# Reshaping a nanobody against a DUF1905 protein

The starting design was a 126-residue nanobody, modelled against a DUF1905 domain-containing protein from an Alphaproteobacteria bacterium.

Target sequence: MDTLEYKFEAKVQQSSGRKATYFFVLVPEGESNHITHFSSHLMRGFKSLKVDVAAKKAEGKAGEKAGEKAGKEATWRSSIFPSDGKYLLLLNKEARKTAALDTDDKVQITLTILDL

Starting nanobody: QVQLVESGGGLVQAGGSLRLSCAVSGRTSSTNYVGWFRQAPGKEREFVATISWNVSGSLYADSVKGRFTISRDTAKNMVFLQMNSLKIEDTALYYCAVFESANVRGLTRPEYYDYWGQGTQVTVSS

Computed backbone of the complex, before any changes:
Amino acid sequence: MDTLEYKFEAKVQQSSGRKATYFFVLVPEGESNHITHFSSHLMRGFKSLKVDVAAKKAEGKAGEKAGEKAGKEATWRSSIFPSDGKYLLLLNKEARKTAALDTDDKVQITLTILDL
Amino acid sequence: QVQLVESGGGLVQAGGSLRLSCAVSGRTSSTNYVGWFRQAPGKEREFVATISWNVSGSLYADSVKGRFTISRDTAKNMVFLQMNSLKIEDTALYYCAVFESANVRGLTRPEYYDYWGQGTQVTVSS
Repeated sequence: MDTLEYKFEAKVQQSSGRKATYFFVLVPEGESNHITHFSSHLMRGFKSLKVDVAAKKAEGKAGEKAGEKAGKEATWRSSIFPSDGKYLLLLNKEARKTAALDTDDKVQITLTILDL
Repeated sequence: QVQLVESGGGLVQAGGSLRLSCAVSGRTSSTNYVGWFRQAPGKEREFVATISWNVSGSLYADSVKGRFTISRDTAKNMVFLQMNSLKIEDTALYYCAVFESANVRGLTRPEYYDYWGQGTQVTVSS
């Protein structure tokens, strides 16, 4: 089975739900549209897709200071799902700790689509 | 007219690495993907990897996933194939090719690619 992979930079966002705060990134519009197009043509369905994720804090220009803790690459299995024209990826606590990610940090994401 | 020139092939021991380059000239707005295929003697041309020119999306054959990485430099009109953990079975003539169709069902099929380079030989020895 062929493997579909995306590499992009995204910003860590934080949202408050009714019961808990969660952290996420949005898959950029171009990549989200590409994923939707591929899923449609490969007859895999349109809803959530299983993924393997690798995330590493990007070298930032703004907001990054000398001596700031460098994160490691975090890897985990997850899902992405459509949200307002883009795909959304949740960042679990373990991944954020490993990669030293917090709100507004830039993160380099490698996303491997498993449900092709 | 689109033209493709591969380079970077050679002889390497199993477990070693090579980086192939593909210079793409004459690219148009219809140049949607640039991919790598390979052909071993007596075998048909086989899909290796392809990358979207417009977004970060890449597709890999299962046989190379985790060992090969396709990348591009759009400013320099270059596509690269980093090949790590090479196996004897990776020995082949490697071609880069341009895909101009909107129908991505053909992305792994060599007959659907519109322009081809001359190929660069990769030979993996034990």

Numbering runs sequentially along each chain rather than following an antibody scheme. The nanobody's CDR2 and adjoining framework lay along the target's first strand, with backbone hydrogen bonds joining the binder's Ser58 and Tyr60 to the target's Glu5 and Thr3. The binder's Leu59 rested on target residues Asp2 to Leu4, while its Ser56 reached the target's Lys7 and Glu31.

A helical stretch of the target supplied the rest of the site. Its Gly30 and His34 met the binder's Val55, and His34 also hydrogen-bonded to Tyr33 of CDR1. Further along, the target's His37, Phe38 and His41 faced Val104, Arg105 and Leu107 of CDR3.

All structures and effects here were computed by comparing predicted interfaces, and none was measured. At each step, a script changed residues in the best nanobody so far, the incumbent.

## Step 1: Ser58Phe, Arg105Asp and Leu107Lys

Binding was modelled for Ser58Phe, Arg105Asp and Leu107Lys, which together hurt it badly. The variant could not be placed reliably on the target. Arg105 had hydrogen-bonded to the backbone of the target's His41, and Leu107 had covered its Phe38. Reversing one charge and putting another beside an aromatic ring may have been costly, though Phe58 could share the blame.

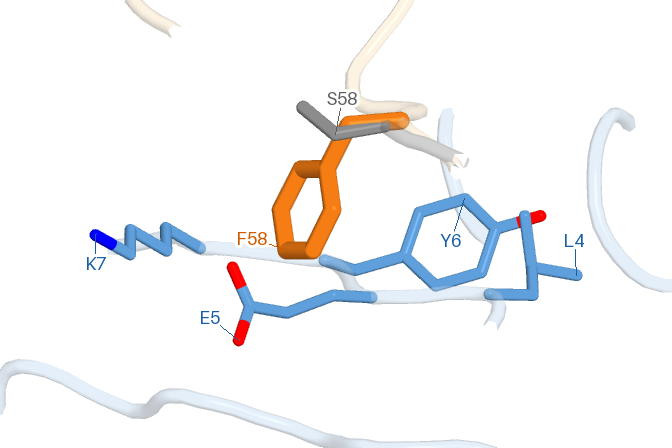
Ser58Phe overlaid on the earlier pose beside target residues Leu4 to Lys7, with the old side chain gray, the new one orange and the target blue. Throughout, dashed lines are the polar contacts of just the one model drawn; the text goes by what most predictions agree on, which may be fewer bonds.

## Step 2: Ser52Asn, Ser58Asn and Leu59Ala

In the variant with Ser52Asn, Ser58Asn and Leu59Ala, predicted recognition of the target was poorer. No dependable pose emerged. Alanine would cover less of the target's Asp2, Thr3 and Leu4 than leucine had, but that loss could not be separated from the effects of the two CDR2 asparagines.

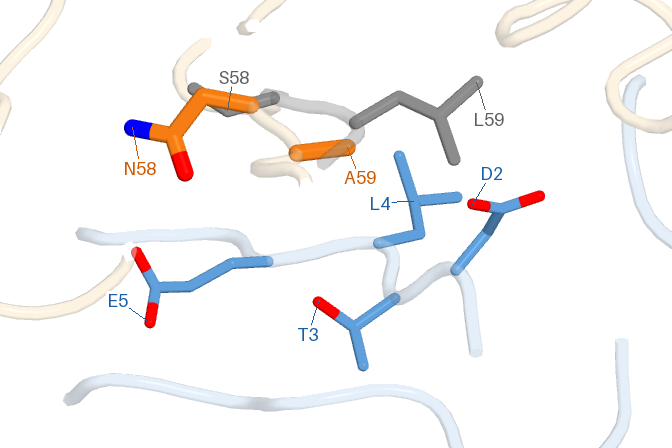
Leu59Ala and Ser58Asn with target residues Asp2 to Glu5.

## Step 3: Ser52His

With Ser52His, predicted binding improved. The CDR2 serine had only grazed the target's His34, whereas histidine settled against it. The ring's broader surface probably explained the gain, which came even though the binder's Arg105 stopped packing against the target's His41. This variant became the incumbent.

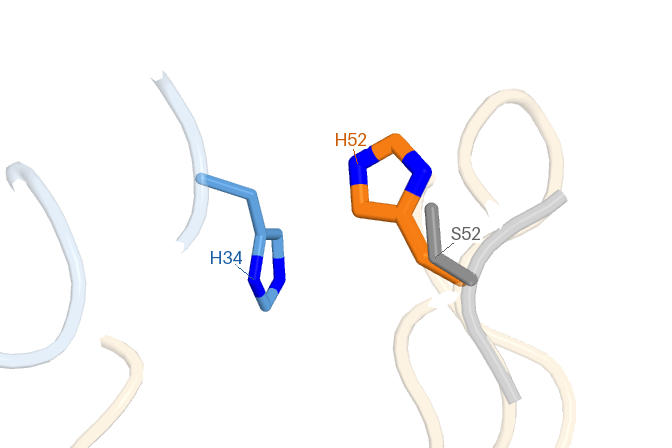
Ser52His beside the target's His34.

## Step 4: His52Tyr, Gly57Ala and Val104Thr

Modelled together, His52Tyr, Gly57Ala and Val104Thr helped binding. Tyr52 kept a ring against the target's His34. Gly57 had merely brushed the target's strand, but alanine's methyl group reached both Tyr6 on the strand and His34 on the helix. Thr104 held on to the target's Phe38 while giving up His41.

Nearby, the binder's Val55 left His34, and its Ser56 traded hydrogen bonds to the target's Lys7 and Glu31 for a backbone-to-backbone bond with Lys7. A snugger CDR2 was a plausible cause of the gain, though no single change could claim it. All three were carried forward.

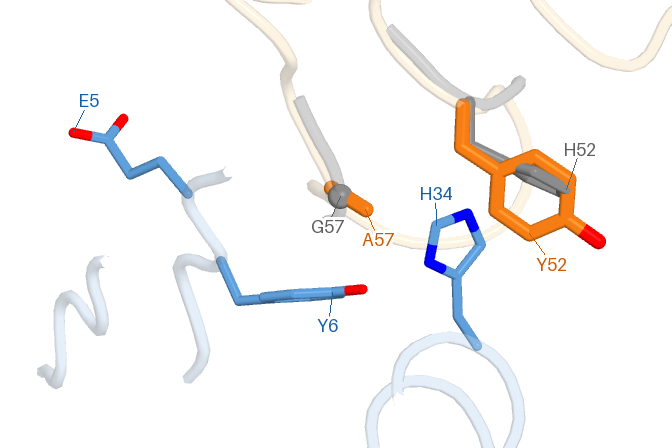
Gly57Ala and His52Tyr with the target's Glu5, Tyr6 and His34.

## Step 5: Ala102Ser

In the Ala102Ser variant, computed recognition was essentially intact. This CDR3 position had made no consistent contact, and with serine its backbone formed a hydrogen bond to the target's His37. The extra bond brought no clear benefit, so the incumbent kept alanine.

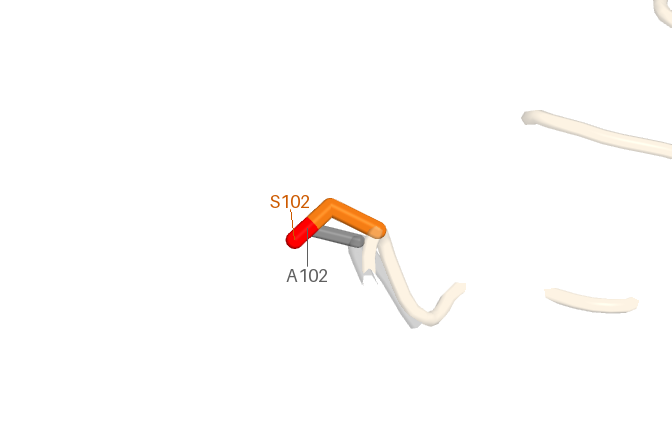
Ala102Ser, with no target residue close enough to be drawn.

## Step 6: Val55Asn

With Val55Asn, predicted binding suffered severely. Valine had nestled against Gly30 and Glu31 of the target's helix. Asparagine still touched Glu31 and hydrogen-bonded to the backbone of Gly30, while the binder's Ser56 swapped its backbone pairing with the target's Lys7 for other hydrogen bonds. These new polar contacts apparently could not replace a compact nonpolar side chain and a well-paired backbone. Valine stayed.

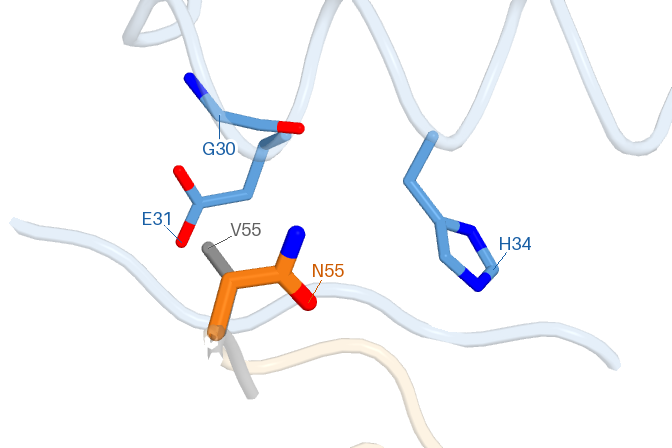
Val55Asn with the target's Gly30, Glu31 and His34.

## Step 7: Tyr33Asp, Tyr52Lys and Ala102Met

Binding was computed for Tyr33Asp, Tyr52Lys and Ala102Met, and the combination hurt it greatly. No convincing complex formed. Both tyrosines had engaged the target's His34, Tyr33 by a hydrogen bond and Tyr52 by packing. Replacing the two rings with charged groups probably dismantled that patch, although Met102 was not tested separately.

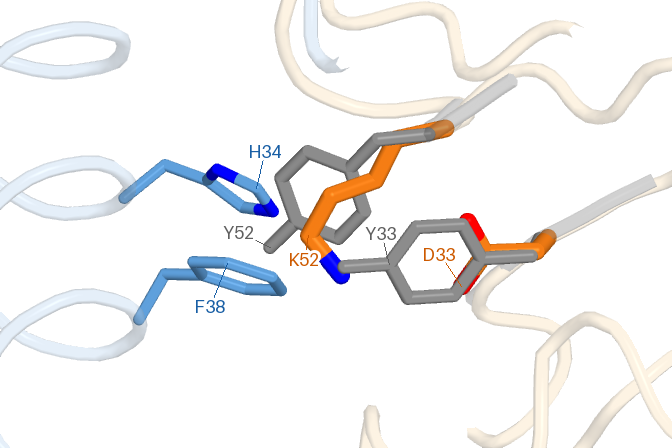
Tyr52Lys and Tyr33Asp with the target's His34 and Phe38.

## Step 8: Ala57Leu and Leu59Pro

The variant carrying Ala57Leu and Leu59Pro was predicted to recognize the target far more poorly. Its placement was uncertain. Leucine may have crowded the spot that Ala57 occupied by the target's Tyr6 and His34. Proline, which restricts the backbone, may also have distorted the segment between the binder's strand-pairing residues 58 and 60.

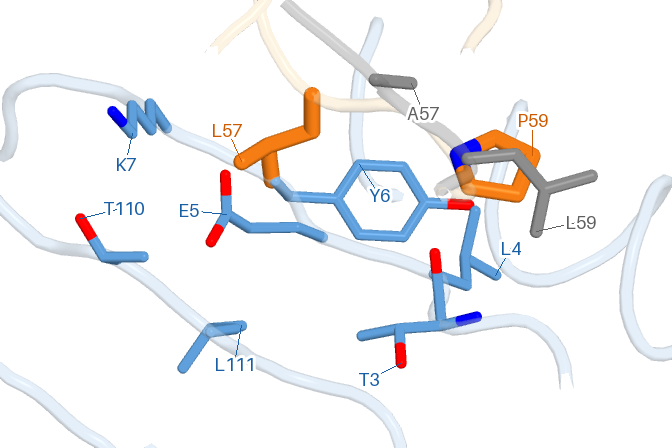
Ala57Leu and Leu59Pro overlaid on the earlier pose, with target residues including Thr3 to Lys7.

## Step 9: Ala57Gln and Ser58Asn

Under Ala57Gln and Ser58Asn, modelled binding dropped sharply. Without a trustworthy pose, the new contacts could not be read. Glutamine might have been too long and polar for alanine's place against the target's Tyr6, or Asn58 might have disturbed the backbone pairing with its Glu5.

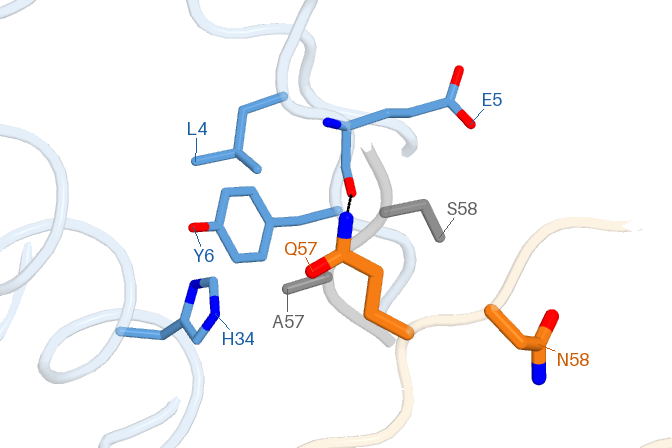
Ala57Gln and Ser58Asn with the target's Leu4, Glu5, Tyr6 and His34.

## Step 10: Tyr52Leu and Ala57Tyr

Evaluated as a pair, Tyr52Leu and Ala57Tyr did great harm to predicted binding. The nanobody found no settled position. Both original residues had touched the target's His34, and the changes in effect moved a ring from one to the other. That suggested the location of the bulk mattered as well as its chemistry.

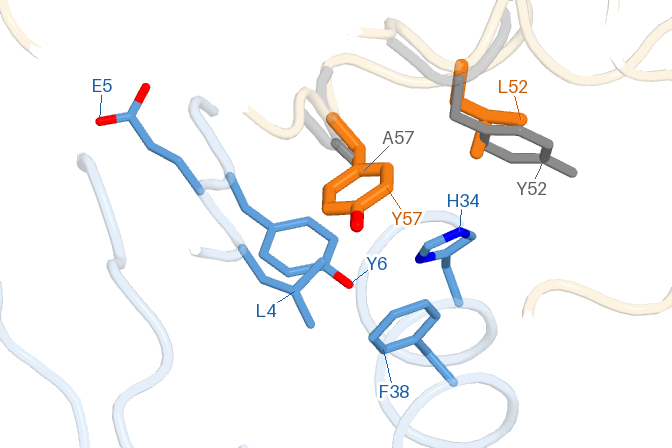
Ala57Tyr and Tyr52Leu with target residues including Tyr6, His34 and Phe38.

## Step 11: Tyr33Thr, Tyr52Glu and Ser58Ile

In the Tyr33Thr, Tyr52Glu and Ser58Ile variant, predicted recognition was much poorer. The pose was again unreliable. As in step 7, the target's His34 was deprived of both partner tyrosines, a likely cause, although the branched Ile58 opposite its Glu5 could have contributed.

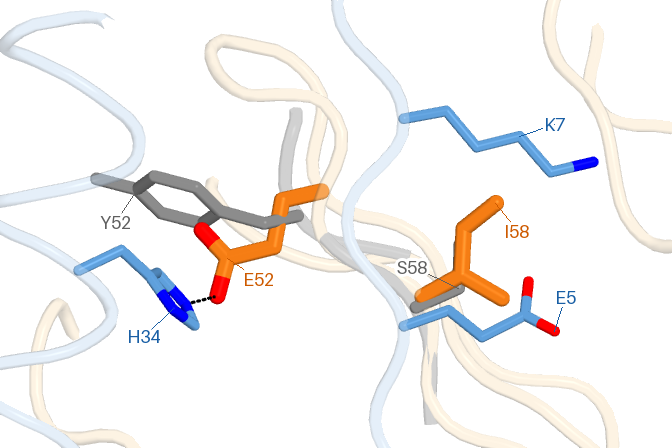
Ser58Ile and Tyr52Glu with the target's Glu5, Lys7 and His34.

## Step 12: Tyr52Ser

With Tyr52Ser alone, computed binding fell steeply. Serine scarcely reached the target's His34, and renewed contact between that histidine and the binder's Val55 did not compensate. Like step 3, this isolated position 52, and both results pointed to the value of a ring against His34. Tyrosine was retained.

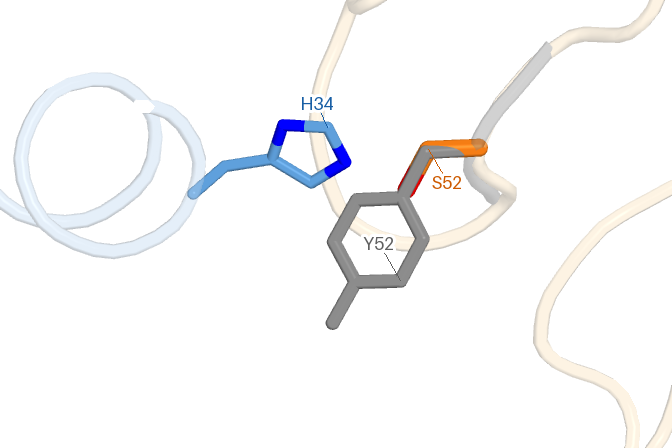
Tyr52Ser beside the target's His34.

## Step 13: Thr31Ile, Ser58Met and Glu100Leu

Binding was modelled for Thr31Ile, Ser58Met and Glu100Leu, which together neither helped nor hurt it appreciably. Binder positions 31 and 100 had no lasting target contact before or after. Met58 preserved the backbone bond to the target's Glu5 and added packing against Glu5 and Lys7. The contacts did not explain the lack of a gain, and the incumbent stood.

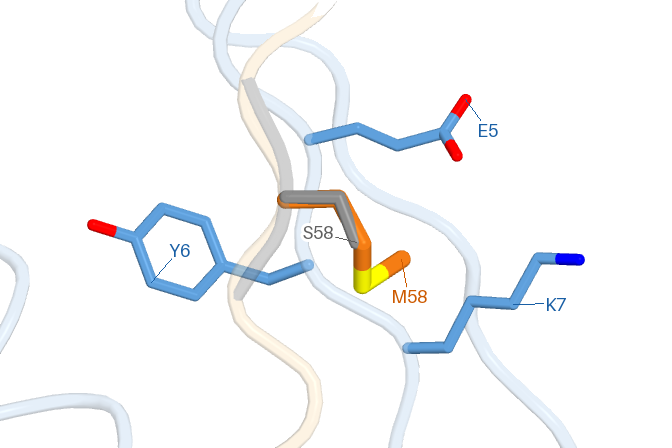
Ser58Met with the target's Glu5, Tyr6 and Lys7.

## Step 14: Ala57Arg and Leu59Ile

For the Ala57Arg and Leu59Ile variant, predicted recognition was far weaker. It yielded no credible pose. A long, charged arginine seemed a poor match for alanine's spot by the target's Tyr6 and His34. Isoleucine looked milder, but its branching could have altered the fit against target residues Asp2 to Leu4.

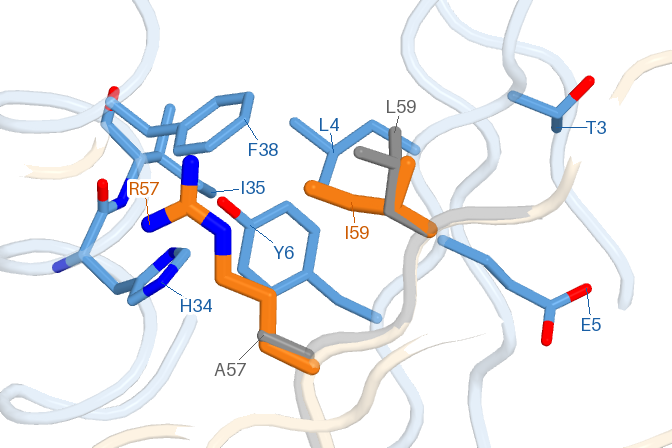
Ala57Arg and Leu59Ile overlaid on the earlier pose, with target residues including Leu4, Tyr6 and His34.

## Step 15: Ser56Glu and Ser58Met

With Ser56Glu and Ser58Met, predicted binding improved. Glu56 kept serine's backbone bond and packing with the target's Lys7, while Met58 again lay across the target's Glu5 and Lys7. Glutamate's negative charge might have complemented the lysine, though no salt bridge was seen. Since Met58 had brought no net gain in different company in step 13, the credit stayed with the pair, and both entered the incumbent.

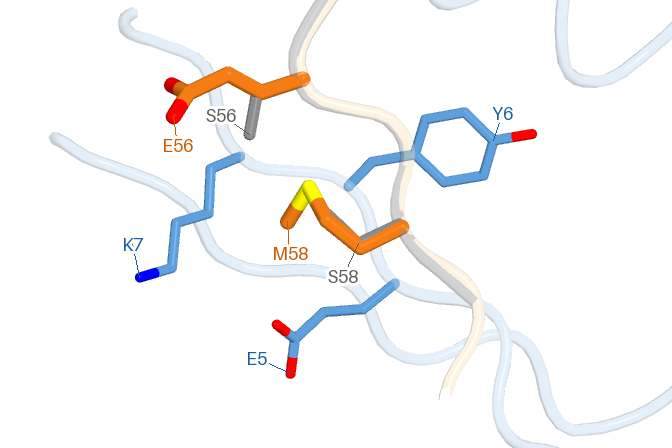
Ser58Met and Ser56Glu with the target's Glu5, Tyr6 and Lys7.

## Step 16: Ala57Ser, Met58Ile and Asn103Tyr

When Ala57Ser, Met58Ile and Asn103Tyr were modelled together, they hurt binding severely. The complex was too uncertain to inspect. Serine is small, so bulk at position 57 was an unlikely explanation here. Its polarity beside the target's Tyr6 might have mattered, as might the loss of methionine's reach or a large ring where Asn103 had only skimmed the target's His41.

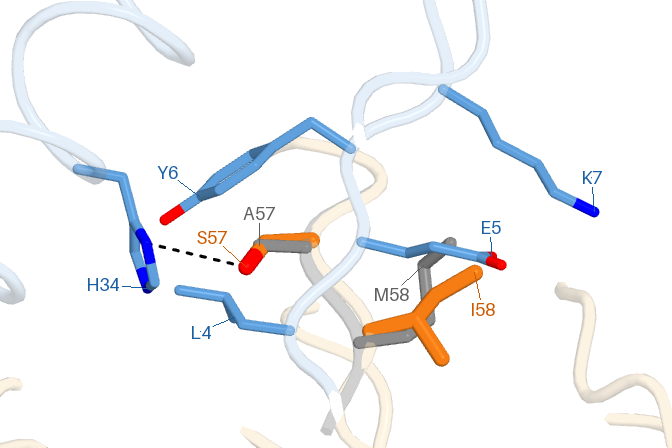
Met58Ile and Ala57Ser with target residues Leu4 to Lys7 and His34.

## Step 17: Thr31Ile, Met58Ser and Thr104Ile

In the variant with Thr31Ile, Met58Ser and Thr104Ile, computed recognition was much poorer. Ile31 stayed clear of the target, and Ile104 touched the target's His41 as well as Phe38. Ser58 kept the backbone bond but lost methionine's packing on the target's Glu5 and Lys7. That packing may have mattered more with Glu56 present, though the three changes could not be disentangled. None was kept.

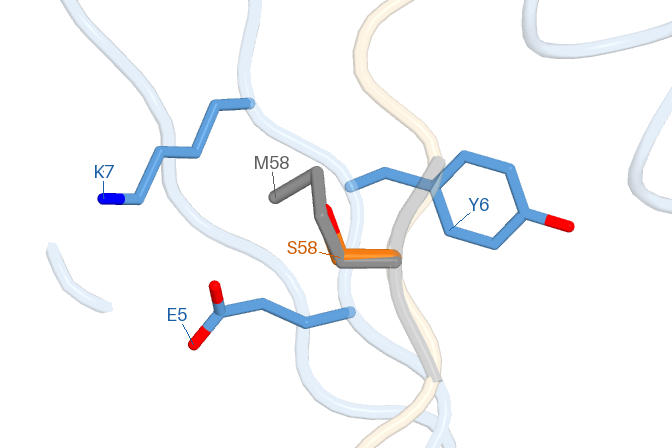
Met58Ser with the target's Glu5, Tyr6 and Lys7.

## The final design

The best design came from step 15. It had a confidently modelled interface and far better predicted binding than the start, from which it differed by Ser52Tyr, Ser56Glu, Gly57Ala, Ser58Met and Val104Thr.

Final nanobody: QVQLVESGGGLVQAGGSLRLSCAVSGRTSSTNYVGWFRQAPGKEREFVATIYWNVEAMLYADSVKGRFTISRDTAKNMVFLQMNSLKIEDTALYYCAVFESANTRGLTRPEYYDYWGQGTQVTVSS

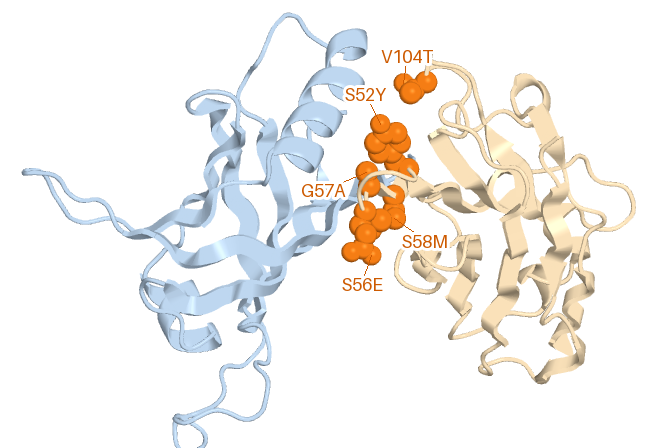
The whole final complex, with the target pale blue, the binder pale orange and side chains that differ from the start as orange spheres.

## What this target wants

The predictions favored a binder that paired with the target's first strand while enclosing His34 on its helix. The backbones of binder residues 56, 58 and 60 bonded to the target's Lys7, Glu5 and Thr3. Along that strand, the preferred side chains were glutamate at 56 together with methionine at 58, and leucine at 59.

The clearest evidence supported an aromatic ring at binder position 52, against the target's His34, and compact, nonpolar valine at 55, against its Gly30 and Glu31. The best design also kept Tyr33 hydrogen-bonded to His34, a small Ala57 against the target's Tyr6 and His34, and Thr104 and Leu107 over its Phe38.

The predictions argued against serine at 52 and asparagine at 55. Replacing Tyr33, Ala57 or Leu59 also looked risky, though each was only changed alongside other residues. An extra hydrogen bond was not enough to improve predicted binding at either 55 or 102, so the models favored preserving close packing and the paired backbone first.